Designing a minibinder against an aminoglycoside phosphotransferase

The surface this binder covers runs across several strands of the target, the loops around them and one face of a helix, mixing hydrophobic patches, charged side chains and exposed backbone. The target comes from a bacterial aminoglycoside phosphotransferase, and the binder is a 70-residue miniprotein. Every structure and every verdict on binding here is computed, not measured.

The target sequence: MNLGEPMAKGNTAEIYLYDNKIVKLFKEYLPGTESMNEAKKQKYAYSCGLPVPNVFEVTKIHDRQAIIMEYVKGVS

The starting binder: MKIYRLPNGTIVVIEDFDPTKPGSTAPVTIFDPDGVEHEMRLIAVRTPDGNVIPIVDSHDDDDRFVPIAD

Folding the sequences together gives this model.
Amino acid sequence: MNLGEPMAKGNTAEIYLYDNKIVKLFKEYLPGTESMNEAKKQKYAYSCGLPVPNVFEVTKIHDRQAIIMEYVKGVS
Amino acid sequence: MKIYRLPNGTIVVIEDFDPTKPGSTAPVTIFDPDGVEHEMRLIAVRTPDGNVIPIVDSHDDDDRFVPIAD
């Protein structure tokens, strides 16, 4: 429930490491379909072998759209 | 620019991207076997334990995801 400090900030989203998962939390002003659309793209990239995290869940945290994704420790 | 061909006919086109540099970003275009284009961007994000991971982010130059200093 409480994500703590974000590890990175952008204009449309904040990125958190929580419970060994990565949480992308979208800003409130974005359309209600934003997280679903981004998650679809990331799922597709993952299926094509790109080194992006797998998406575990698309949900809401305190009424903000969020994507919960795998945290895989690695260096490219 | 790199181009990858997958066994099923999918083609992935990636602009130059440094996945070890936080905030590094690059466009990616994926052509599925039917020829449909899927456009997205990757951006590198640093985690608190020092790893750098690429994620998909379609909001390109607006996000950058600047690391939070301790």

Each round makes one or more mutations in the parent, the best binder so far, which stays in place until a variant beats it.

Round 1 is N51M/F65T, and the predicted call is that binding is flat. Binder position 51 trades a hydrogen bond to target Tyr71 for packing on Gly74 and Val75. Thr65 gives up phenylalanine's packing on target Lys9, Gly10, Ala13 and Ile15, but makes a backbone hydrogen bond with Lys9. Gains and losses may cancel, and neither mutation is kept.

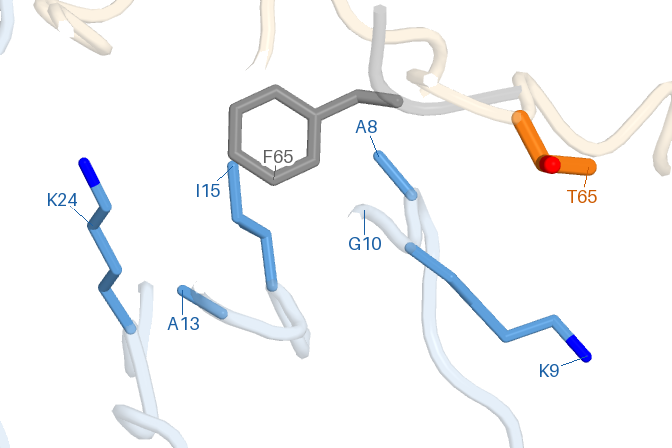
F65T beside target Lys9, Gly10, Ala13 and Ile15, with the old side chain gray, the new one orange and the target's residues blue. Each close-up shows one of several predicted models, with close polar atoms joined by dashes; a bond that most other predictions lack is treated as absent in the text.

Round 2 puts P54A/D57P/H59Y in the binder, which is likely a far poorer binder than the parent. In the parent, Pro54 rests on target Pro51, Asp57 forms a salt bridge with target Lys24, and His59 hydrogen-bonds to target Glu34. The variant has no reliable placement on the target. Proline removes a charge and can disrupt a strand, making D57P a plausible but unproven culprit.

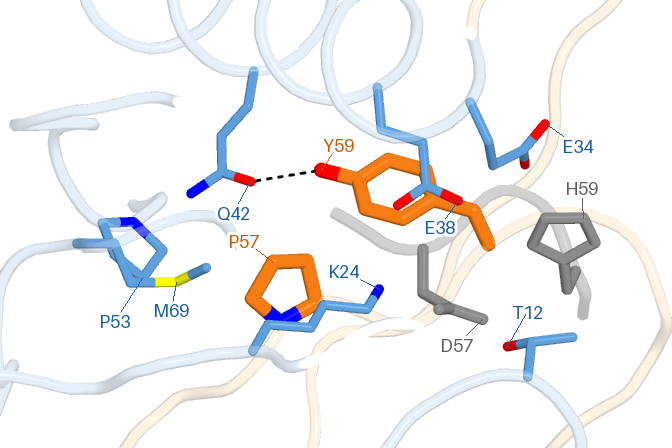
H59Y and D57P near target Thr12, Lys24, Glu34 and Glu38.

For the P54L/D61R variant in round 3, predicted affinity rises. Binder Asp61 had no stable contact, while Arg61 lies against target Thr12 and forms a salt bridge with Glu34. Leu54 only brushes target Pro51, Val52 and Pro53. A long, positive side chain suits the acidic end of the helix and is the likelier explanation, though neither mutation is tested alone. Both enter the parent.

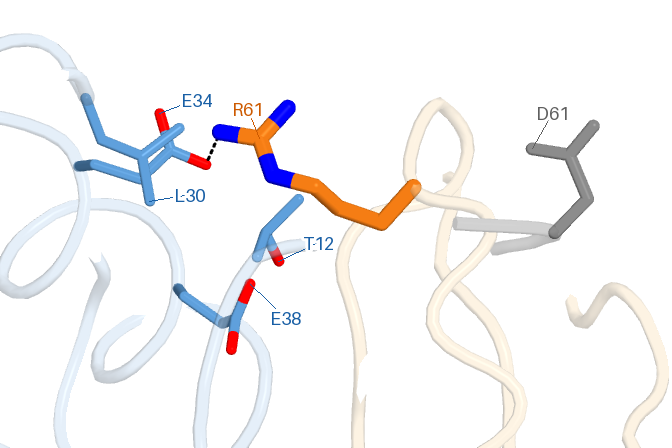
D61R near target Thr12, Glu34 and Glu38, with the old binder laid onto the new pose.

Carrying I30F in round 4, the binder is predicted to form a weaker interaction than the parent. Binder Ile30 sits against Tyr44 and Cys48 on the target helix, and phenylalanine reaches Ala45 and Leu50 as well. Elsewhere, binder Phe65 loses contact with target Lys24. The ring may be too bulky for this spot, even though it touches more.

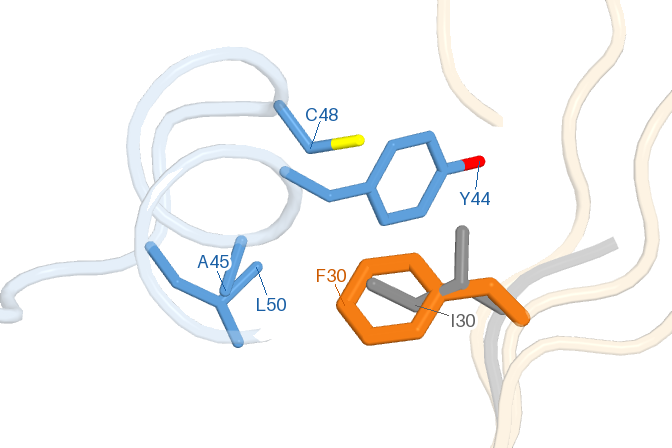
I30F against target Tyr44, Ala45, Cys48 and Leu50.

The call for I43V in round 5 is that predicted binding is up. Neither side chain at this position in the binder's fourth strand makes a lasting target contact, and binder Asp62 and Phe65 actually lose their contacts with target Asn11 and Lys24, respectively. The contacts don't explain the gain. Val43 is carried forward.

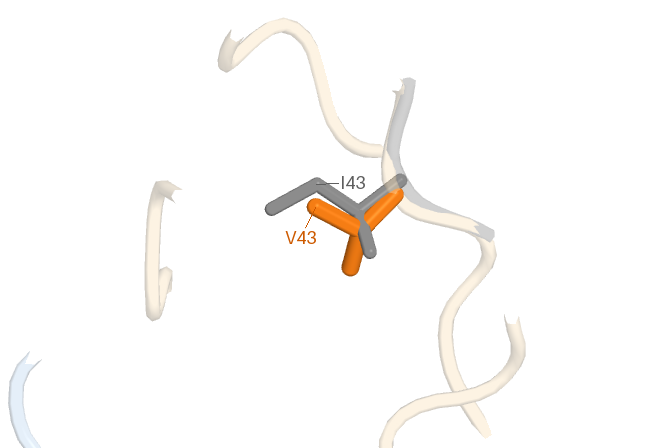
I43V, with no target residue close enough to be drawn.

Round 6 tries I30V/F65V, likely a much poorer binder than the parent. Binder Val30 keeps target Tyr44 but no longer reaches Cys48, and Val65 keeps target Lys9, Ala13 and Ile15 but loses Gly10. Since an earlier variant held level with threonine at 65, suspicion leans toward the shortened side chain at 30.

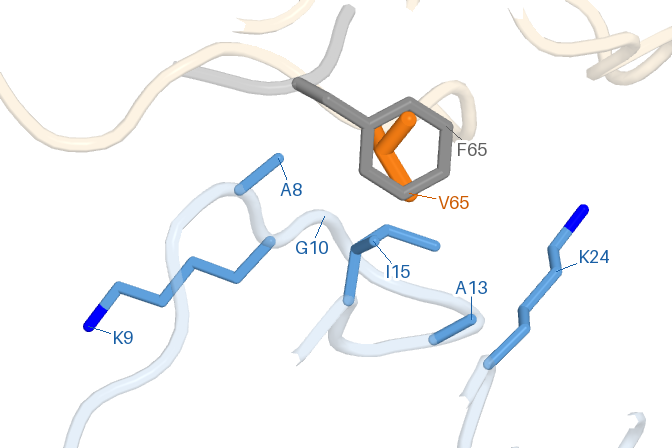
F65V beside target Lys9, Gly10, Ala13 and Ile15.

With D32R/D49H in round 7, modelled affinity falls. Binder Arg32 lies on target Tyr44, which aspartate only grazed. His49 preserves the hydrogen bond to target Tyr71 and adds packing against it. Those local changes look harmless, so the cost may lie elsewhere: binder Ile53 leaves target Val72, and binder Ser58 loses its hydrogen bond to target Glu34.

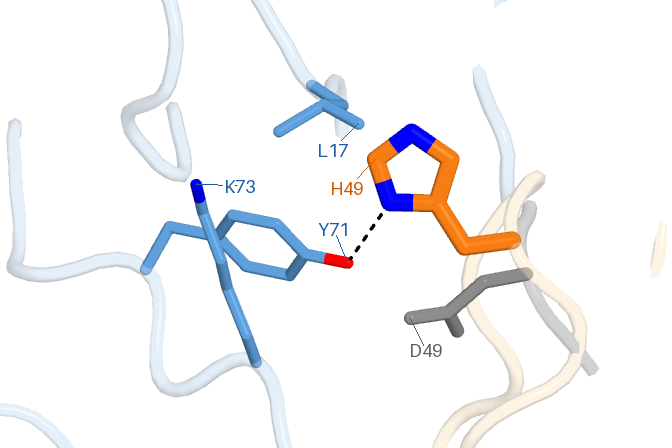
D49H near target Leu17, Tyr71 and Lys73.

Carrying D32Y/I55V/V56I in round 8, the binder makes a far weaker predicted interaction. Binder Tyr32 packs on target Tyr44, but Val55 hardly reaches target Pro53, where isoleucine sat. Ile56 shifts from target Lys41 toward Pro53, and its backbone bonds to Lys24 instead of Gln42. Binder Ile30, His38 and Glu39 also lose contacts with the helix, suggesting that the binder sits differently.

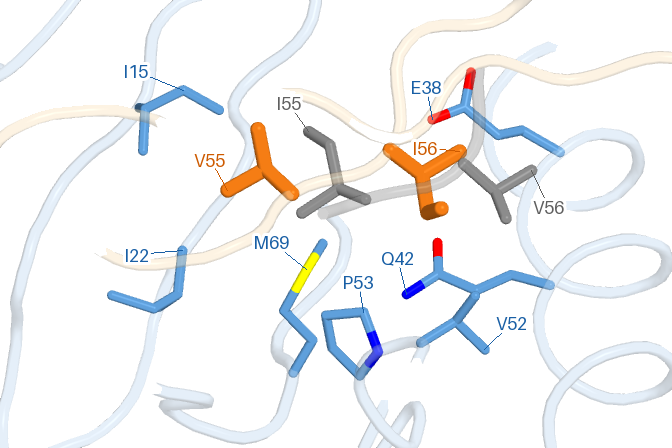
V56I and I55V among target Ile22, Gln42, Val52 and Pro53.

Round 9 returns to I30F, now with Val43 in the parent, and the call is that predicted binding is sharply down. The ring again adds target Ala45 and Leu50 to Tyr44 and Cys48. Meanwhile binder Asn51 and Ile53 lose contacts along the target loop from Val72 to Val75. Extra bulk at the helix may disturb the fit farther away.

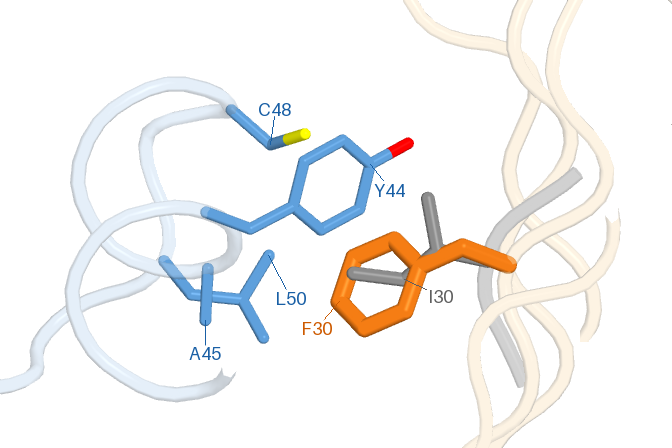
I30F beside target Tyr44, Ala45, Cys48 and Leu50.

L42Y/I55V, in round 10, likely gives a far poorer binder than the parent. Binder Tyr42 packs on target Leu50 and Val52, where leucine only skimmed Val52, and Val55 still meets target Pro53. However, binder Asn51 and Val52 lose their hydrogen bonds to the backbone of target Lys73 and Val75. That loosening may outweigh the new packing, and either mutation could be responsible.

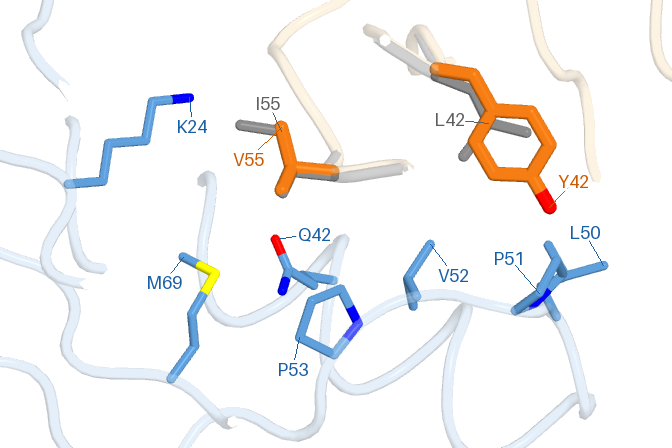
I55V and L42Y near target Leu50, Pro51, Val52 and Pro53.

For L54K/H59N/R64I in round 11, predicted affinity falls steeply. In the parent, binder Leu54 lightly touches target Pro51 to Pro53, Arg64 grazes target Lys9 and Gly10, and His59 has no persistent partner. The variant finds no dependable binding position. Lysine may be unwelcome beside a hydrophobic stretch, but such light contacts leave the cause unclear.

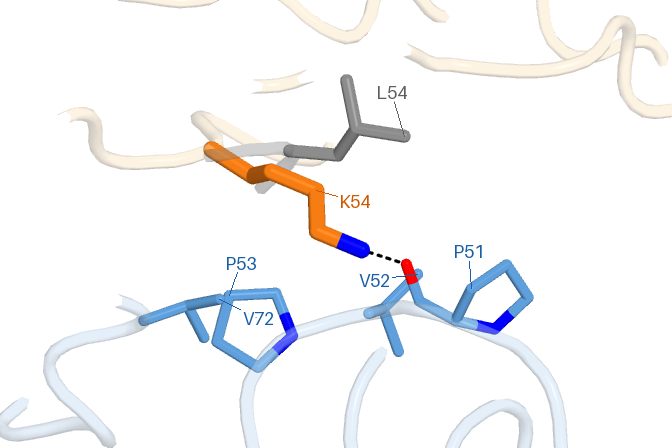
L54K near target Pro51, Val52, Pro53 and Val72.

With V56Q/P67K in round 12, the modelled interaction is much weaker than the parent's. Binder Val56 nestles against target Lys41, Gln42 and Val52. Glutamine abandons that packing, turning to target Glu38 and hydrogen-bonding to its backbone. Binder Lys67, like the proline before it, scarcely meets target Met7 and Ala8. Losing the compact hydrophobic side chain at 56 seems the likelier cause.

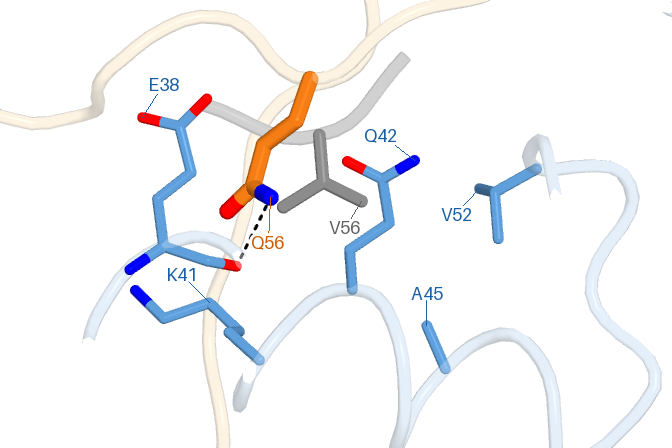
V56Q among target Glu38, Lys41, Gln42 and Val52.

The call for H38L in round 13 is that predicted binding is down. Binder His38 packs on target Tyr44, and leucine keeps that contact while adding Lys41. Yet binder Asn51 and Val52 again lose their bonds to the target backbone. Histidine's flat ring may suit the tyrosine better, though the link to those losses is unclear.

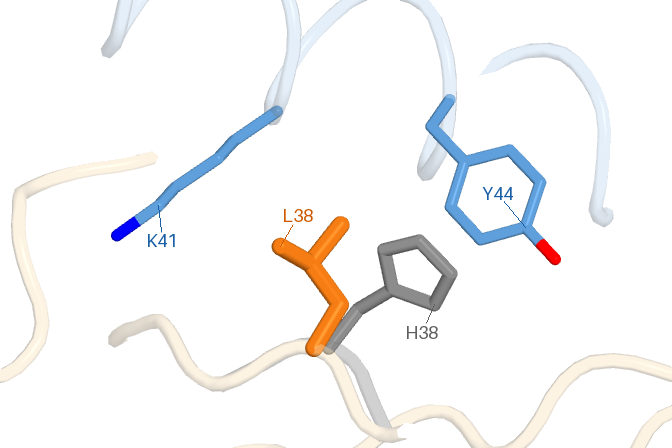
H38L beside target Lys41 and Tyr44.

Round 14 brings D34A/N51A/V52T, likely a better binder than the parent. Binder position 34 stays clear of the target. Ala51 retains packing on target Gly74 but gives up Val75 and the hydrogen bond to the Lys73 backbone. Binder Thr52 keeps valine's backbone pairing with target Val75. Nothing in these contacts accounts for the improvement or singles out one mutation, and all three join the parent.

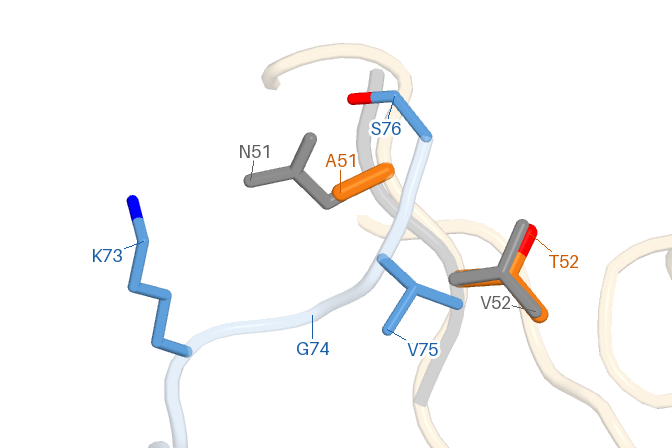
N51A and V52T alongside target Lys73, Gly74, Val75 and Ser76.

For I30A in round 15, expected affinity drops a long way. Binder Ala30 still touches target Tyr44 but falls short of Cys48, as valine did, and binder Ser58 loses its bond to target Glu34. Together with the phenylalanine results, this suggests a narrow size preference that isoleucine meets.

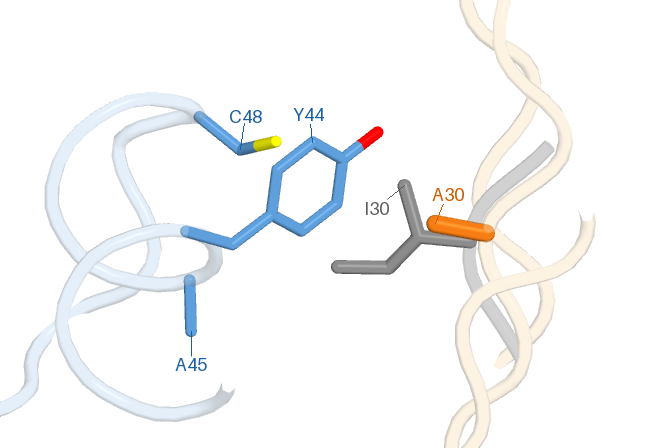
I30A near target Tyr44, Ala45 and Cys48.

Carrying L6F/D63M in round 16, the binder is predicted to hold the target far more weakly. Binder Asp63 packs into the target loop from Gly10 to Thr12, hydrogen-bonding to Thr12 and to the backbone of both Asn11 and Thr12. Methionine has no carboxylate to accept those bonds and loses the loop. Binder Phe6 also only grazes target Cys48, where leucine packed, so both mutations may contribute.

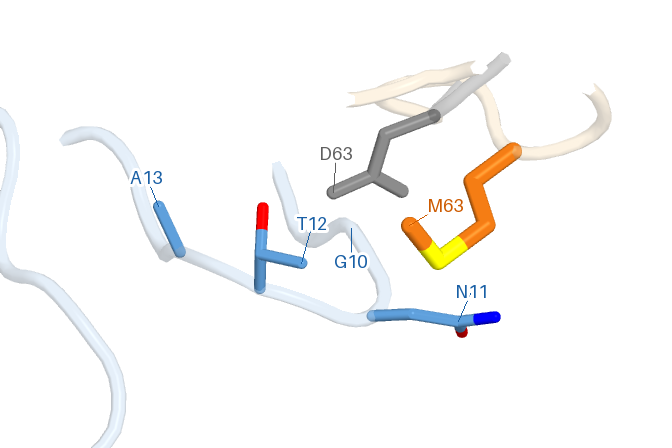
D63M by target Gly10, Asn11, Thr12 and Ala13.

The call for L54F/S58N in round 17 is that predicted binding is far down. Binder Phe54 touches target Pro51 to Pro53 as lightly as leucine did. Binder Ser58 hydrogen-bonds to target Glu34 and Glu38, while asparagine trades these for a bond to Lys41. A small hydroxyl probably fits the two glutamates better, although L54F may share the blame.

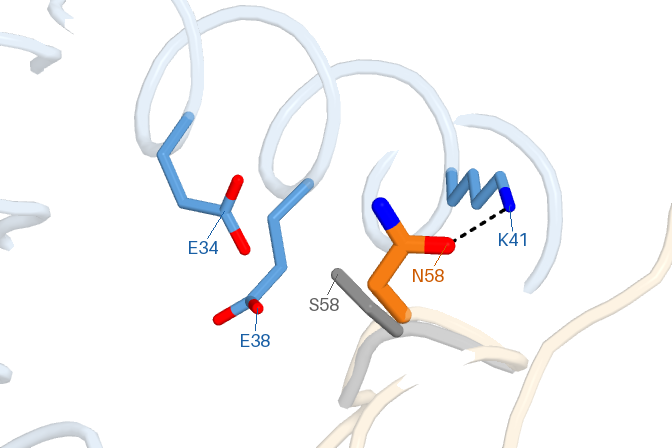
S58N near target Glu34, Glu38 and Lys41.

T20S/V45A, in round 18, likely makes a much poorer binder than the parent. Binder Ser20 loses threonine's faint contact with target Val75, and Ala45 brushes only target Met7, where valine also skimmed Ala8 and Ile15. Binder Thr52 loses its pairing with target Val75, and binder Ile53 leaves target Val72. The original side chains may help by supporting the binder's shape.

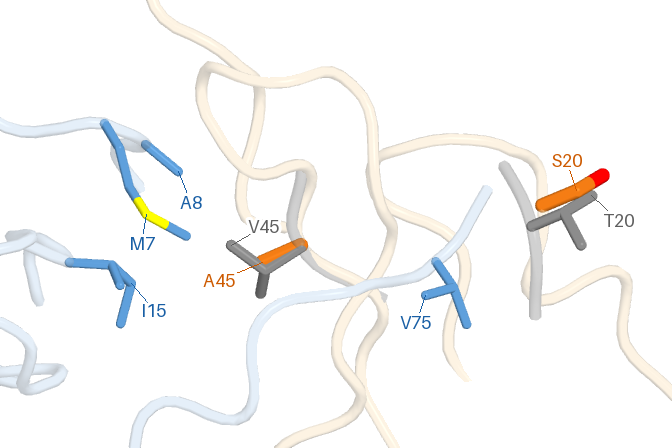
V45A and T20S near target Met7, Ala8, Ile15 and Val75.

For I55Q in round 19, predicted affinity falls. Binder Gln55 keeps isoleucine's contact with target Pro53 and adds Met69, while binder Ile53 loses target Ile22. A polar amide is probably a poor match for these hydrophobic surroundings. With both Val55 variants also faring badly, albeit alongside other mutations, isoleucine looks preferable for its size as well as its chemistry.

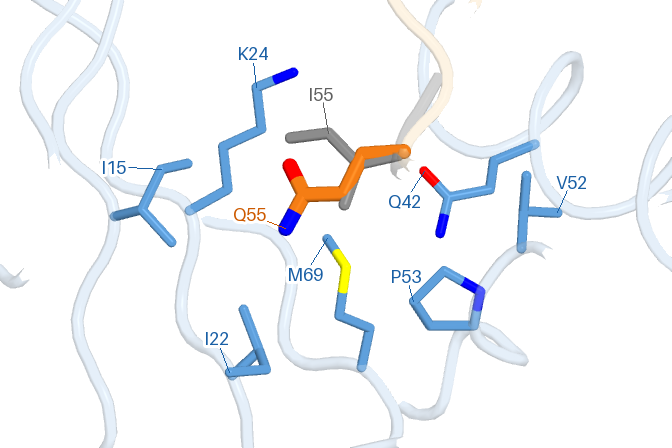
I55Q among target Ile15, Ile22, Pro53 and Met69.

The best design overall is the round 14 variant, which carries D34A/I43V/N51A/V52T/P54L/D61R. It is predicted to bind far better than the starting design, with a confidently modelled interface.

Its sequence: MKIYRLPNGTIVVIEDFDPTKPGSTAPVTIFDPAGVEHEMRLVAVRTPDGATILIVDSHDRDDRFVPIAD

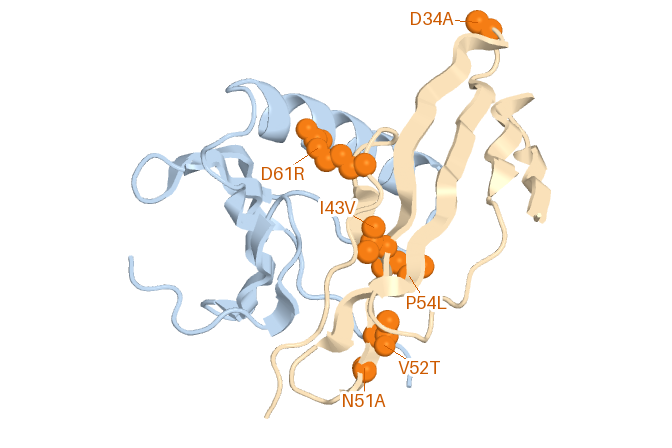
The final complex, with the target pale blue, the binder pale orange and the side chains that differ from the start shown as orange spheres.

On the target helix, the predictions favor a closely fitted hydrophobic patch: binder Leu6 on Cys48, Ile30 across Tyr44 and Cys48, and His38 on Tyr44. The best-supported lesson is to avoid both larger and smaller side chains at 30. In the binder's fifth strand, they favor Ile55 on target Pro53 and compact Val56 against target Lys41, Gln42 and Val52, with polar replacements best avoided.

The charged and polar sites appear to want complementary partners: binder Asp57 for target Lys24, Ser58 for target Glu34 and Glu38, Arg61 for target Glu34, and Asp63 for the target's Asn11 and Thr12 loop. These preferences are less certain, since each comes from mutations made in groups.

Finally, the favored design pairs backbone with backbone, joining binder Thr52, Val66 and Ile68 to target Val75, Lys9 and Met7, respectively, while binder Ile53 packs on target Ile22 and Val72. The predictions favor preserving this overall fit, and disfavor added bulk that gains a local contact while loosening the rest of the interface.